Minibinder design against a Bdellovibrionales cytokinin riboside 5'-monophosphate phosphoribohydrolase

Target sequence: MSASVCVFCSASDHVSPFFFSEIEILGRLLAEAGLEVWYGGASVGLMGRLADSVIEHGGVVKGIMPRAFEDKEIIHQGLAELIHVDTLVERKEMMMAKADAFLAFPGGVGTLDELMEVMAHRQLGLTQKPLIVMNILDFWRGFLDSLVEMQQQRMISMGLDDLFDVVEQPQEALTLLHKYGLVGSSPG

Starting binder: MTKAERRKIDREAAKEMKAAFKIYREARKKAEDAGDEEAVEEADRIWFETFDEITERNRKRLEQ

Predicted structure:
Amino acid sequence: MSASVCVFCSASDHVSPFFFSEIEILGRLLAEAGLEVWYGGASVGLMGRLADSVIEHGGVVKGIMPRAFEDKEIIHQGLAELIHVDTLVERKEMMMAKADAFLAFPGGVGTLDELMEVMAHRQLGLTQKPLIVMNILDFWRGFLDSLVEMQQQRMISMGLDDLFDVVEQPQEALTLLHKYGLVGSSPG
Amino acid sequence: MTKAERRKIDREAAKEMKAAFKIYREARKKAEDAGDEEAVEEADRIWFETFDEITERNRKRLEQ
């Protein structure tokens, strides 16, 4: 059985071309590693570019789409599976249930919401699944600095490196997924 | 414009961005090592200006 990852990313078309280039690389690497990819299900923006890249390199991509967004987001037509949910809470629950690991690509508030949901579950011991923050172009520096302040003020009782991993490029994310045993193996 | 042509334009901008980021990262580290907070802020400002310039130039190329 192939392992799966969920990628949190933006649906915006208006971001830097560098992020489009990087998410294409990520999609290729995930597909070449044989990992199934869960994401938001949209065909536009970074979401669309990710899905296209996975499919173009022979991978499997699956979506989780809230019904309220179906009129506003164009559903990608190349998905191997699409799960419809009624709320953002249900979307996050389904993402956490379906994936074996989570990658937070640069993105906005929705990406942060998804990232923090997984982080909170890891802090509470509700999941052991890896969370990898992709700090491409130092995108997450302000967010990471805020977490350090929370830890210094004792609002976070664990080491941050126990809550998540930080990488600077897609290749490093794949290296970690190999280290976690998610590439080329099935859990026994 | 074809999908391949758009991707090529995007990849050219991405290479420029990567080169600019490398220069910025080195400048920022030098300023940090020197304890020069004003130089850190200047490096950040130049980086964000460069980032915006490359992104906007790319957007205009894609518009036709």

The binder is a 64-residue design with two helices. Helix 1 lies across the target's helical residues Pro17 and Phe18 and reaches its charged Glu24, Arg49, Glu56 and Glu168. Helix 2 meets the target's loops at His14, Ser16 and Leu137. Nothing here has been assayed: all structures and effects on binding are model predictions.

Each variant is compared with the parent sequence, meaning the best design up to that point. Substitutions are always in the binder.

Variant 1. A13I is predicted to enhance affinity greatly over the starting binder. On helix 1, Ile13 rests against the target's Pro17 as alanine does, and its larger, branched side chain probably covers the ring better. Elsewhere, binder Lys18 gains a salt bridge to target Glu22, and binder Thr55 a hydrogen bond to target Ser16. Less favorably, binder Asn58 leaves Pro17 and binder Arg6 approaches the target's like-charged Arg49. A13I is carried forward.

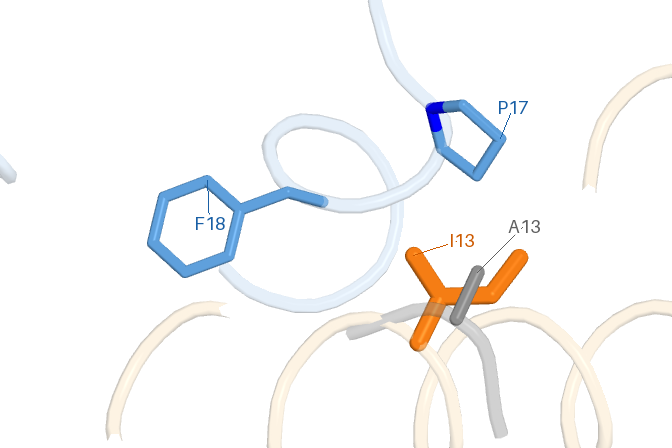
A13I beside target Pro17 and Phe18, with the old side chain in gray, the new one in orange and target residues in blue. In every panel, a dashed line is a polar contact in that particular model; the description keeps to bonds found in a majority of the models.

Variant 2. The predicted effect of D10E on binding is a gain. Asp10, on helix 1, touches target Ser21 and forms a salt bridge with target Arg49. Glu10 keeps the bridge, leaves Ser21 and comes near the target's negative Glu24. The extra methylene may let the carboxylate meet Arg49 more comfortably, outweighing that repulsion. D10E joins the parent sequence.

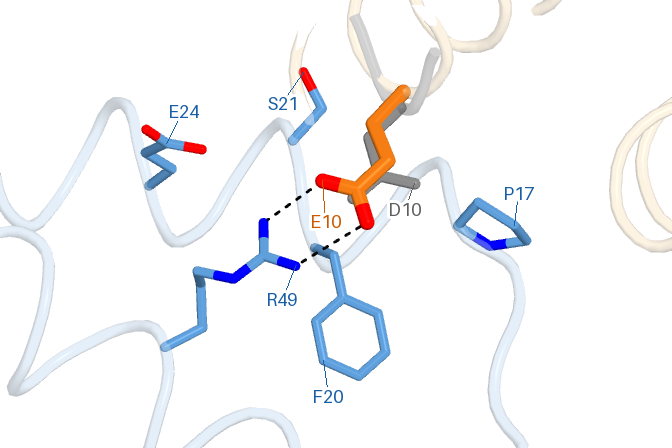
D10E with target Pro17, Phe20, Ser21, Glu24 and Arg49.

Variant 3. With R11Q/W47M, the modelled binder holds the target less firmly. Position 11 only grazes target Ser21, whether arginine or glutamine. On helix 2, Trp47 lies against target Leu137, whereas Met47 finds no stable contact. Binder Met17 also loses Leu137, and binder Phe51 loses target Ser16 and Phe19. The broad indole ring may support this whole nonpolar cluster, although neither substitution is tested alone. The pair is dropped.

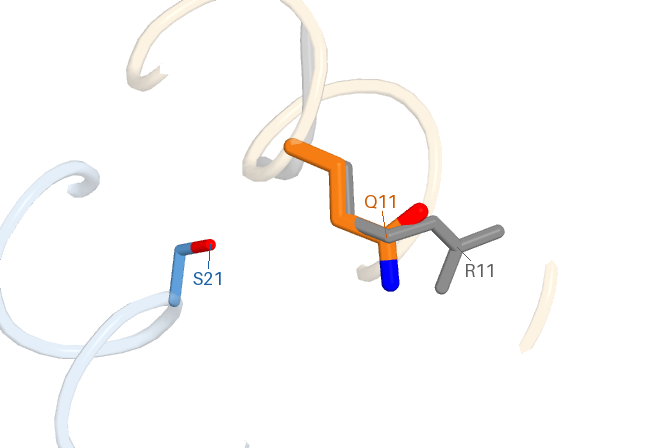
R11Q next to target Ser21.

Variant 4. With R7S, predicted affinity decreases sharply. Arg7, on helix 1, lies along target Glu24 and forms salt bridges with it and with target Glu56, despite the nearby positive Arg49. With serine, the model cannot place the binder reliably. A short, neutral side chain presumably cannot anchor the helix to these acids, and Arg7 stays.

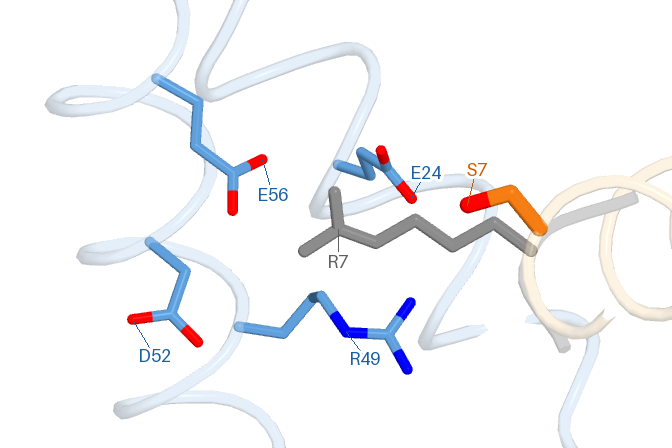
R7S laid onto the parent's pose, with target Glu24, Arg49, Asp52 and Glu56.

Variant 5. Given F51L/R59K, the model expects greatly diminished binding. Both positions are on helix 2. Phe51 covers the target's Ser16, Phe19 and Leu137, while the smaller Leu51 just brushes Leu137. Arg59 donates a hydrogen bond to the backbone of target His14, which Lys59 does not maintain. Binder Thr55 also loses Ser16, and binder Met17 loses Leu137. These chemically conservative changes seem to loosen the helix from the target's loops, but their shares cannot be separated. Neither is kept.

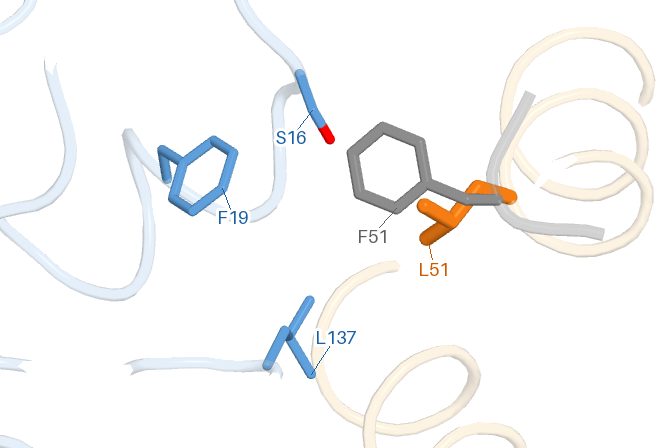
F51L with target Ser16, Phe19 and Leu137.

Variant 6. For I13V/A27E, computed binding is improved relative to the parent sequence. Val13 keeps the contact with target Pro17 and adds target Phe18. Position 27, also on helix 1, has no lasting target contact before or after. Valine may offer enough branched bulk while fitting more neatly than isoleucine, but an indirect effect of Glu27 cannot be excluded. Both are carried forward.

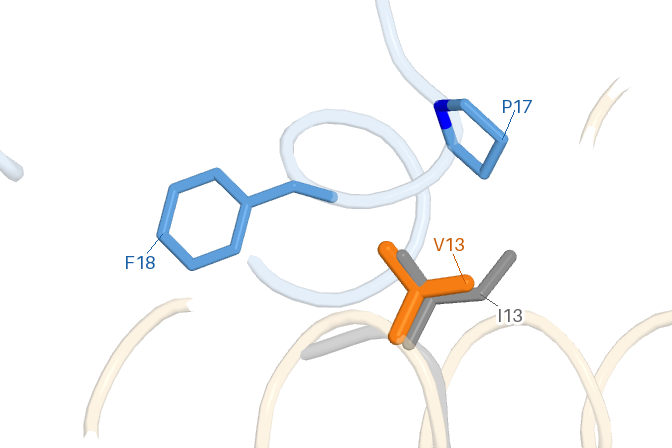
I13V against target Pro17 and Phe18.

Variant 7. R7S/R11A is predicted to reduce affinity greatly. Arg7's salt bridges to target Glu24 and Glu56 disappear, as does Arg11's light touch on target Ser21. The binder shifts to another pose, where Ser7 skims the target's Leu29 and Gln171, and Ala11 its Gln169 and Gln171. Variant 4 suggests that losing Arg7 is enough to explain the result. The parent sequence stands.

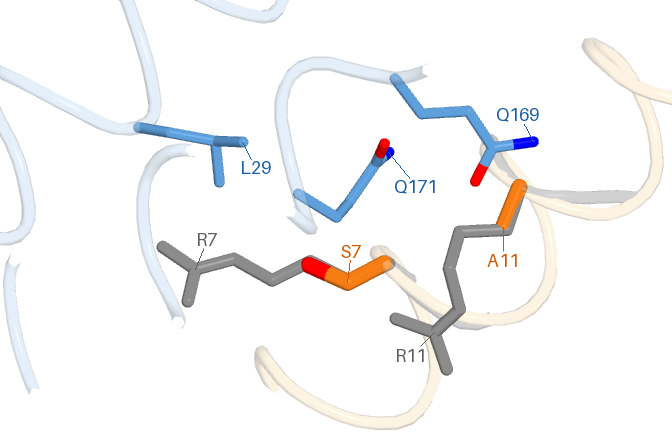
R7S/R11A with target Leu29, Gln169 and Gln171, the parent binder laid onto the variant's pose.

Variant 8. The binding prediction for K18R is essentially no change. On helix 1, either side chain lies against target Phe18 and pairs with target Glu22. Arg18 adds a hydrogen bond to the backbone of target Glu168, and binder Glu10 picks up target Ser21, without apparent benefit. Either long, positive residue seems to serve, and Lys18 is retained.

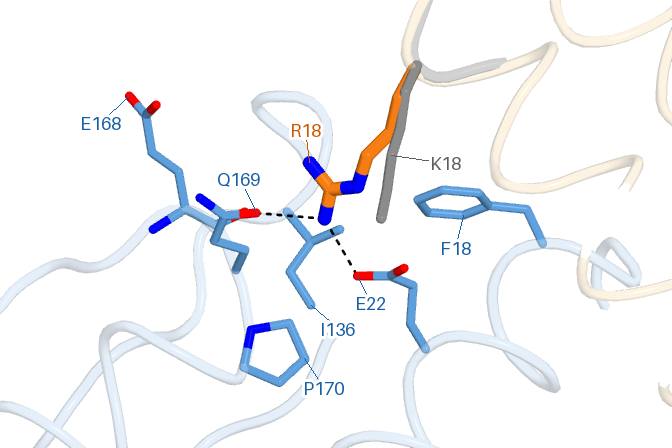
K18R with target Phe18, Glu22, Ile136, Glu168, Gln169 and Pro170.

Variant 9. With R7S alone, now on the current parent sequence, the modelled binder holds the target far less firmly. Ser7 again gives up target Glu24 and Glu56 for glancing contact with target Leu29 and Gln171. The displacement in variant 7 therefore does not require R11A. The substitution is discarded.

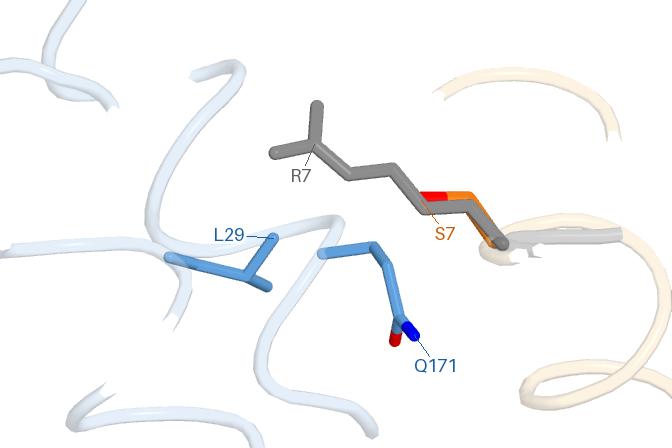
R7S with target Leu29 and Gln171, the parent binder laid onto the variant's pose.

Variant 10. With E5Q, affinity is expected to stay about the same. Neither glutamate nor glutamine makes steady target contact from this spot near the start of helix 1, which probably explains why removing the charge matters little. Glu5 stays.

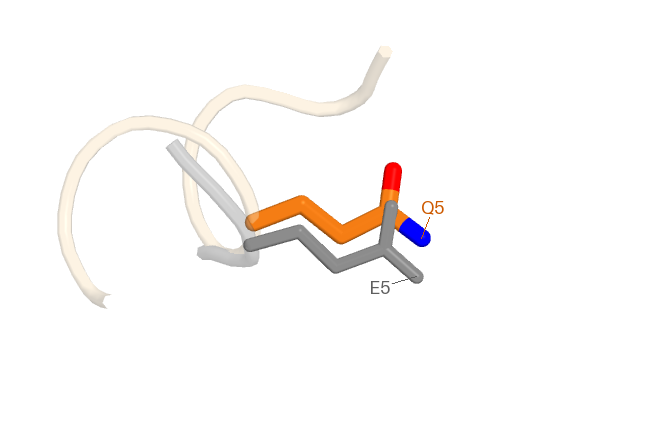
E5Q, with no target residue close enough to be drawn.

Variant 11. Given I23V/R25M, the model expects largely unaltered binding. Both lie on helix 1, where position 23 stays clear of the target with either residue. Arg25 forms a salt bridge with target Glu168, while Met25 only brushes target Asp138. The bridge appears dispensable, unless I23V compensates for it. The pair is not adopted.

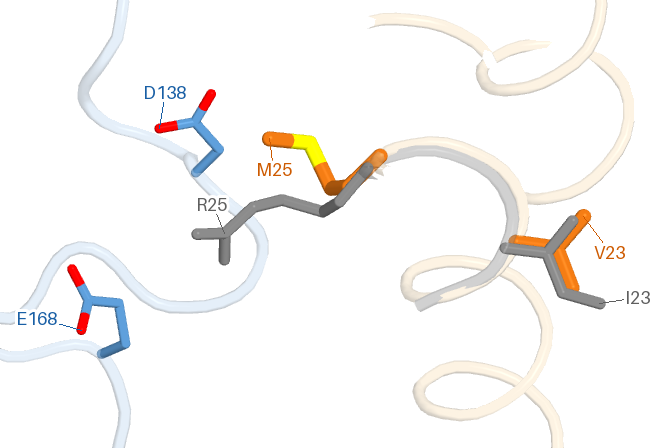
I23V/R25M with target Asp138 and Glu168.

Variant 12. For R25M alone, computed binding is about unchanged. The bridge to target Glu168 again gives way to a light touch on target Asp138, so no compensation from I23V is needed. This ion pair may gain little over what its partners get from water. Arg25 remains in the parent sequence.

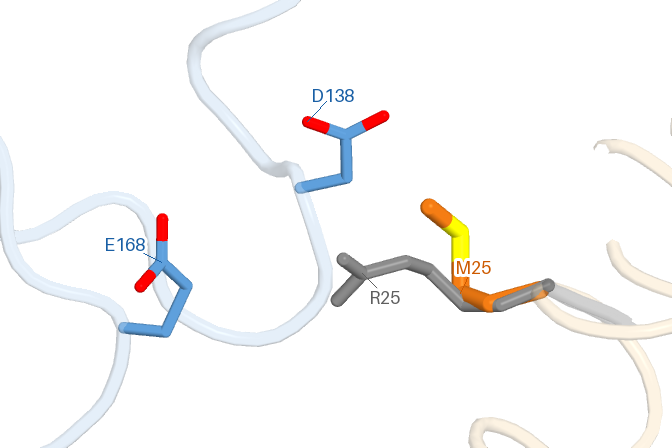
R25M with target Asp138 and Glu168.

Variant 13. R7S/K8Q is predicted to reduce affinity severely. Lys8 has no steady target contact in the parent, whereas its neighbor Arg7 engages target Glu24 and Glu56. The variant has no dependable pose. Its outcome resembles that of R7S alone, so it says little about Gln8, and neither substitution is kept.

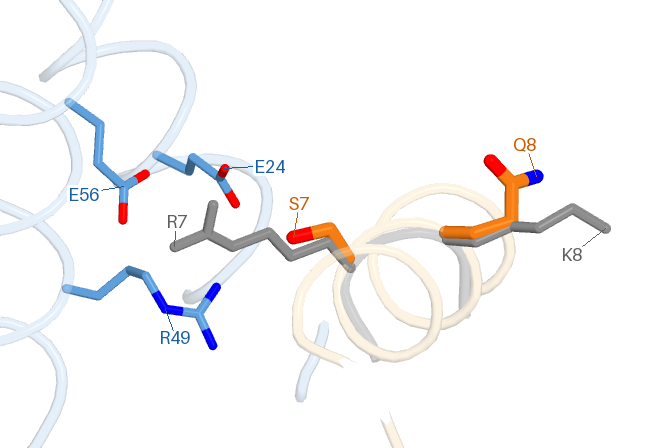
R7S/K8Q laid onto the parent's pose, with target Glu24, Arg49 and Glu56.

Variant 14. The predicted effect of M17I on binding is no real change. Like methionine, isoleucine reaches from helix 1 to the target's Phe18 and Leu137, so this nonpolar patch seems to accept either shape. Binder Val13 loses Phe18 at no evident cost, which cautions against crediting that contact for the gain in variant 6. Met17 stays.

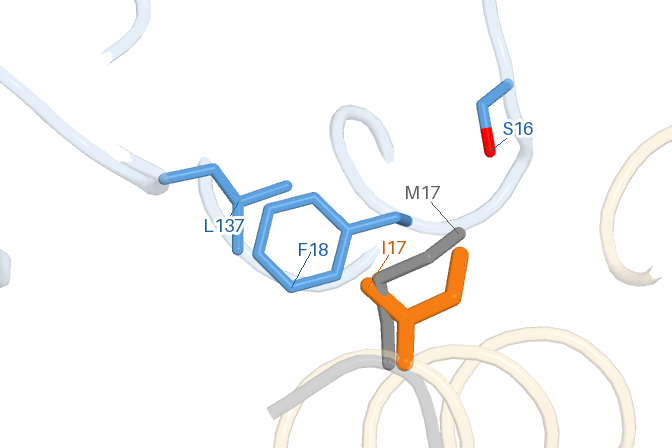
M17I with target Ser16, Phe18 and Leu137.

Variant 15. With R7T, the modelled binder holds the target much less firmly. As happens in some of the serine variants, no reliable pose emerges. Threonine adds a methyl group to serine but still lacks the reach and positive charge with which Arg7 engages target Glu24 and Glu56. The parent sequence stands.

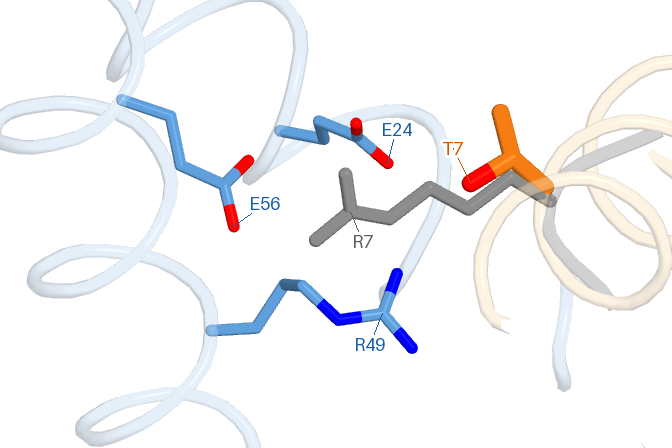
R7T laid onto the parent's pose, with target Glu24, Arg49 and Glu56.

Variant 16. With E10N, predicted affinity decreases steeply. In the current parent, Glu10 lies against the target's Pro17 and Phe20 and bridges to its Arg49. Asn10 touches only target Ser21, and escaping the like charge of target Glu24 does not make up the difference. Together with variant 2, this suggests that position 10 needs a negative charge and also benefits from length. Glu10 is retained.

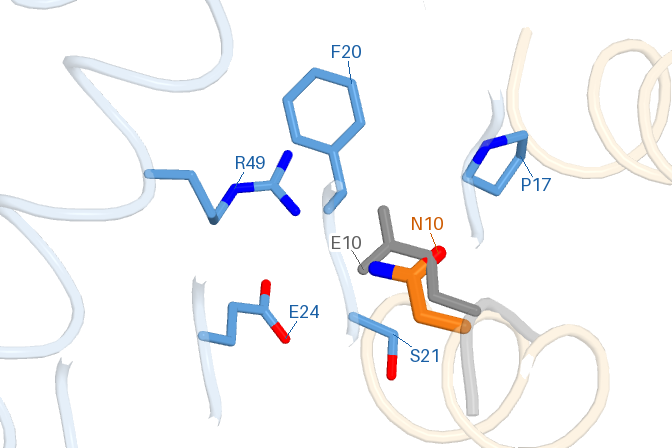
E10N with target Pro17, Phe20, Ser21, Glu24 and Arg49.

The best design overall is variant 6, which differs from the start by D10E/A13V/A27E. It has a confidently modelled interface and is predicted to bind far better than the starting binder.

Final binder: MTKAERRKIEREVAKEMKAAFKIYREERKKAEDAGDEEAVEEADRIWFETFDEITERNRKRLEQ

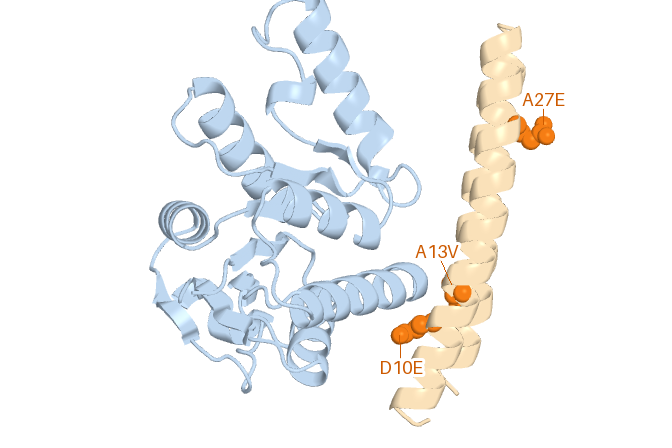
The final complex, with the target in pale blue, the binder in pale orange and side chains that differ from the start as orange spheres.

For this target, the predictions favor complementary charges early in binder helix 1: arginine at position 7 for target Glu24 and Glu56, and glutamate at position 10 for target Arg49. Further along, they favor a branched nonpolar residue at 13 over target Pro17, methionine or isoleucine at 17 against target Phe18 and Leu137, and lysine or arginine at 18 facing target Glu22.

On binder helix 2, they favor keeping the aromatic Trp47 and Phe51 on the patch around target Leu137, and Arg59 at the backbone of target His14, although this evidence comes only from paired substitutions. Binder positions 5, 23 and 25 tolerate the changes tried. The changes to avoid are short, neutral side chains at 7 or 10 and, less certainly, replacing the helix 2 aromatics with smaller residues.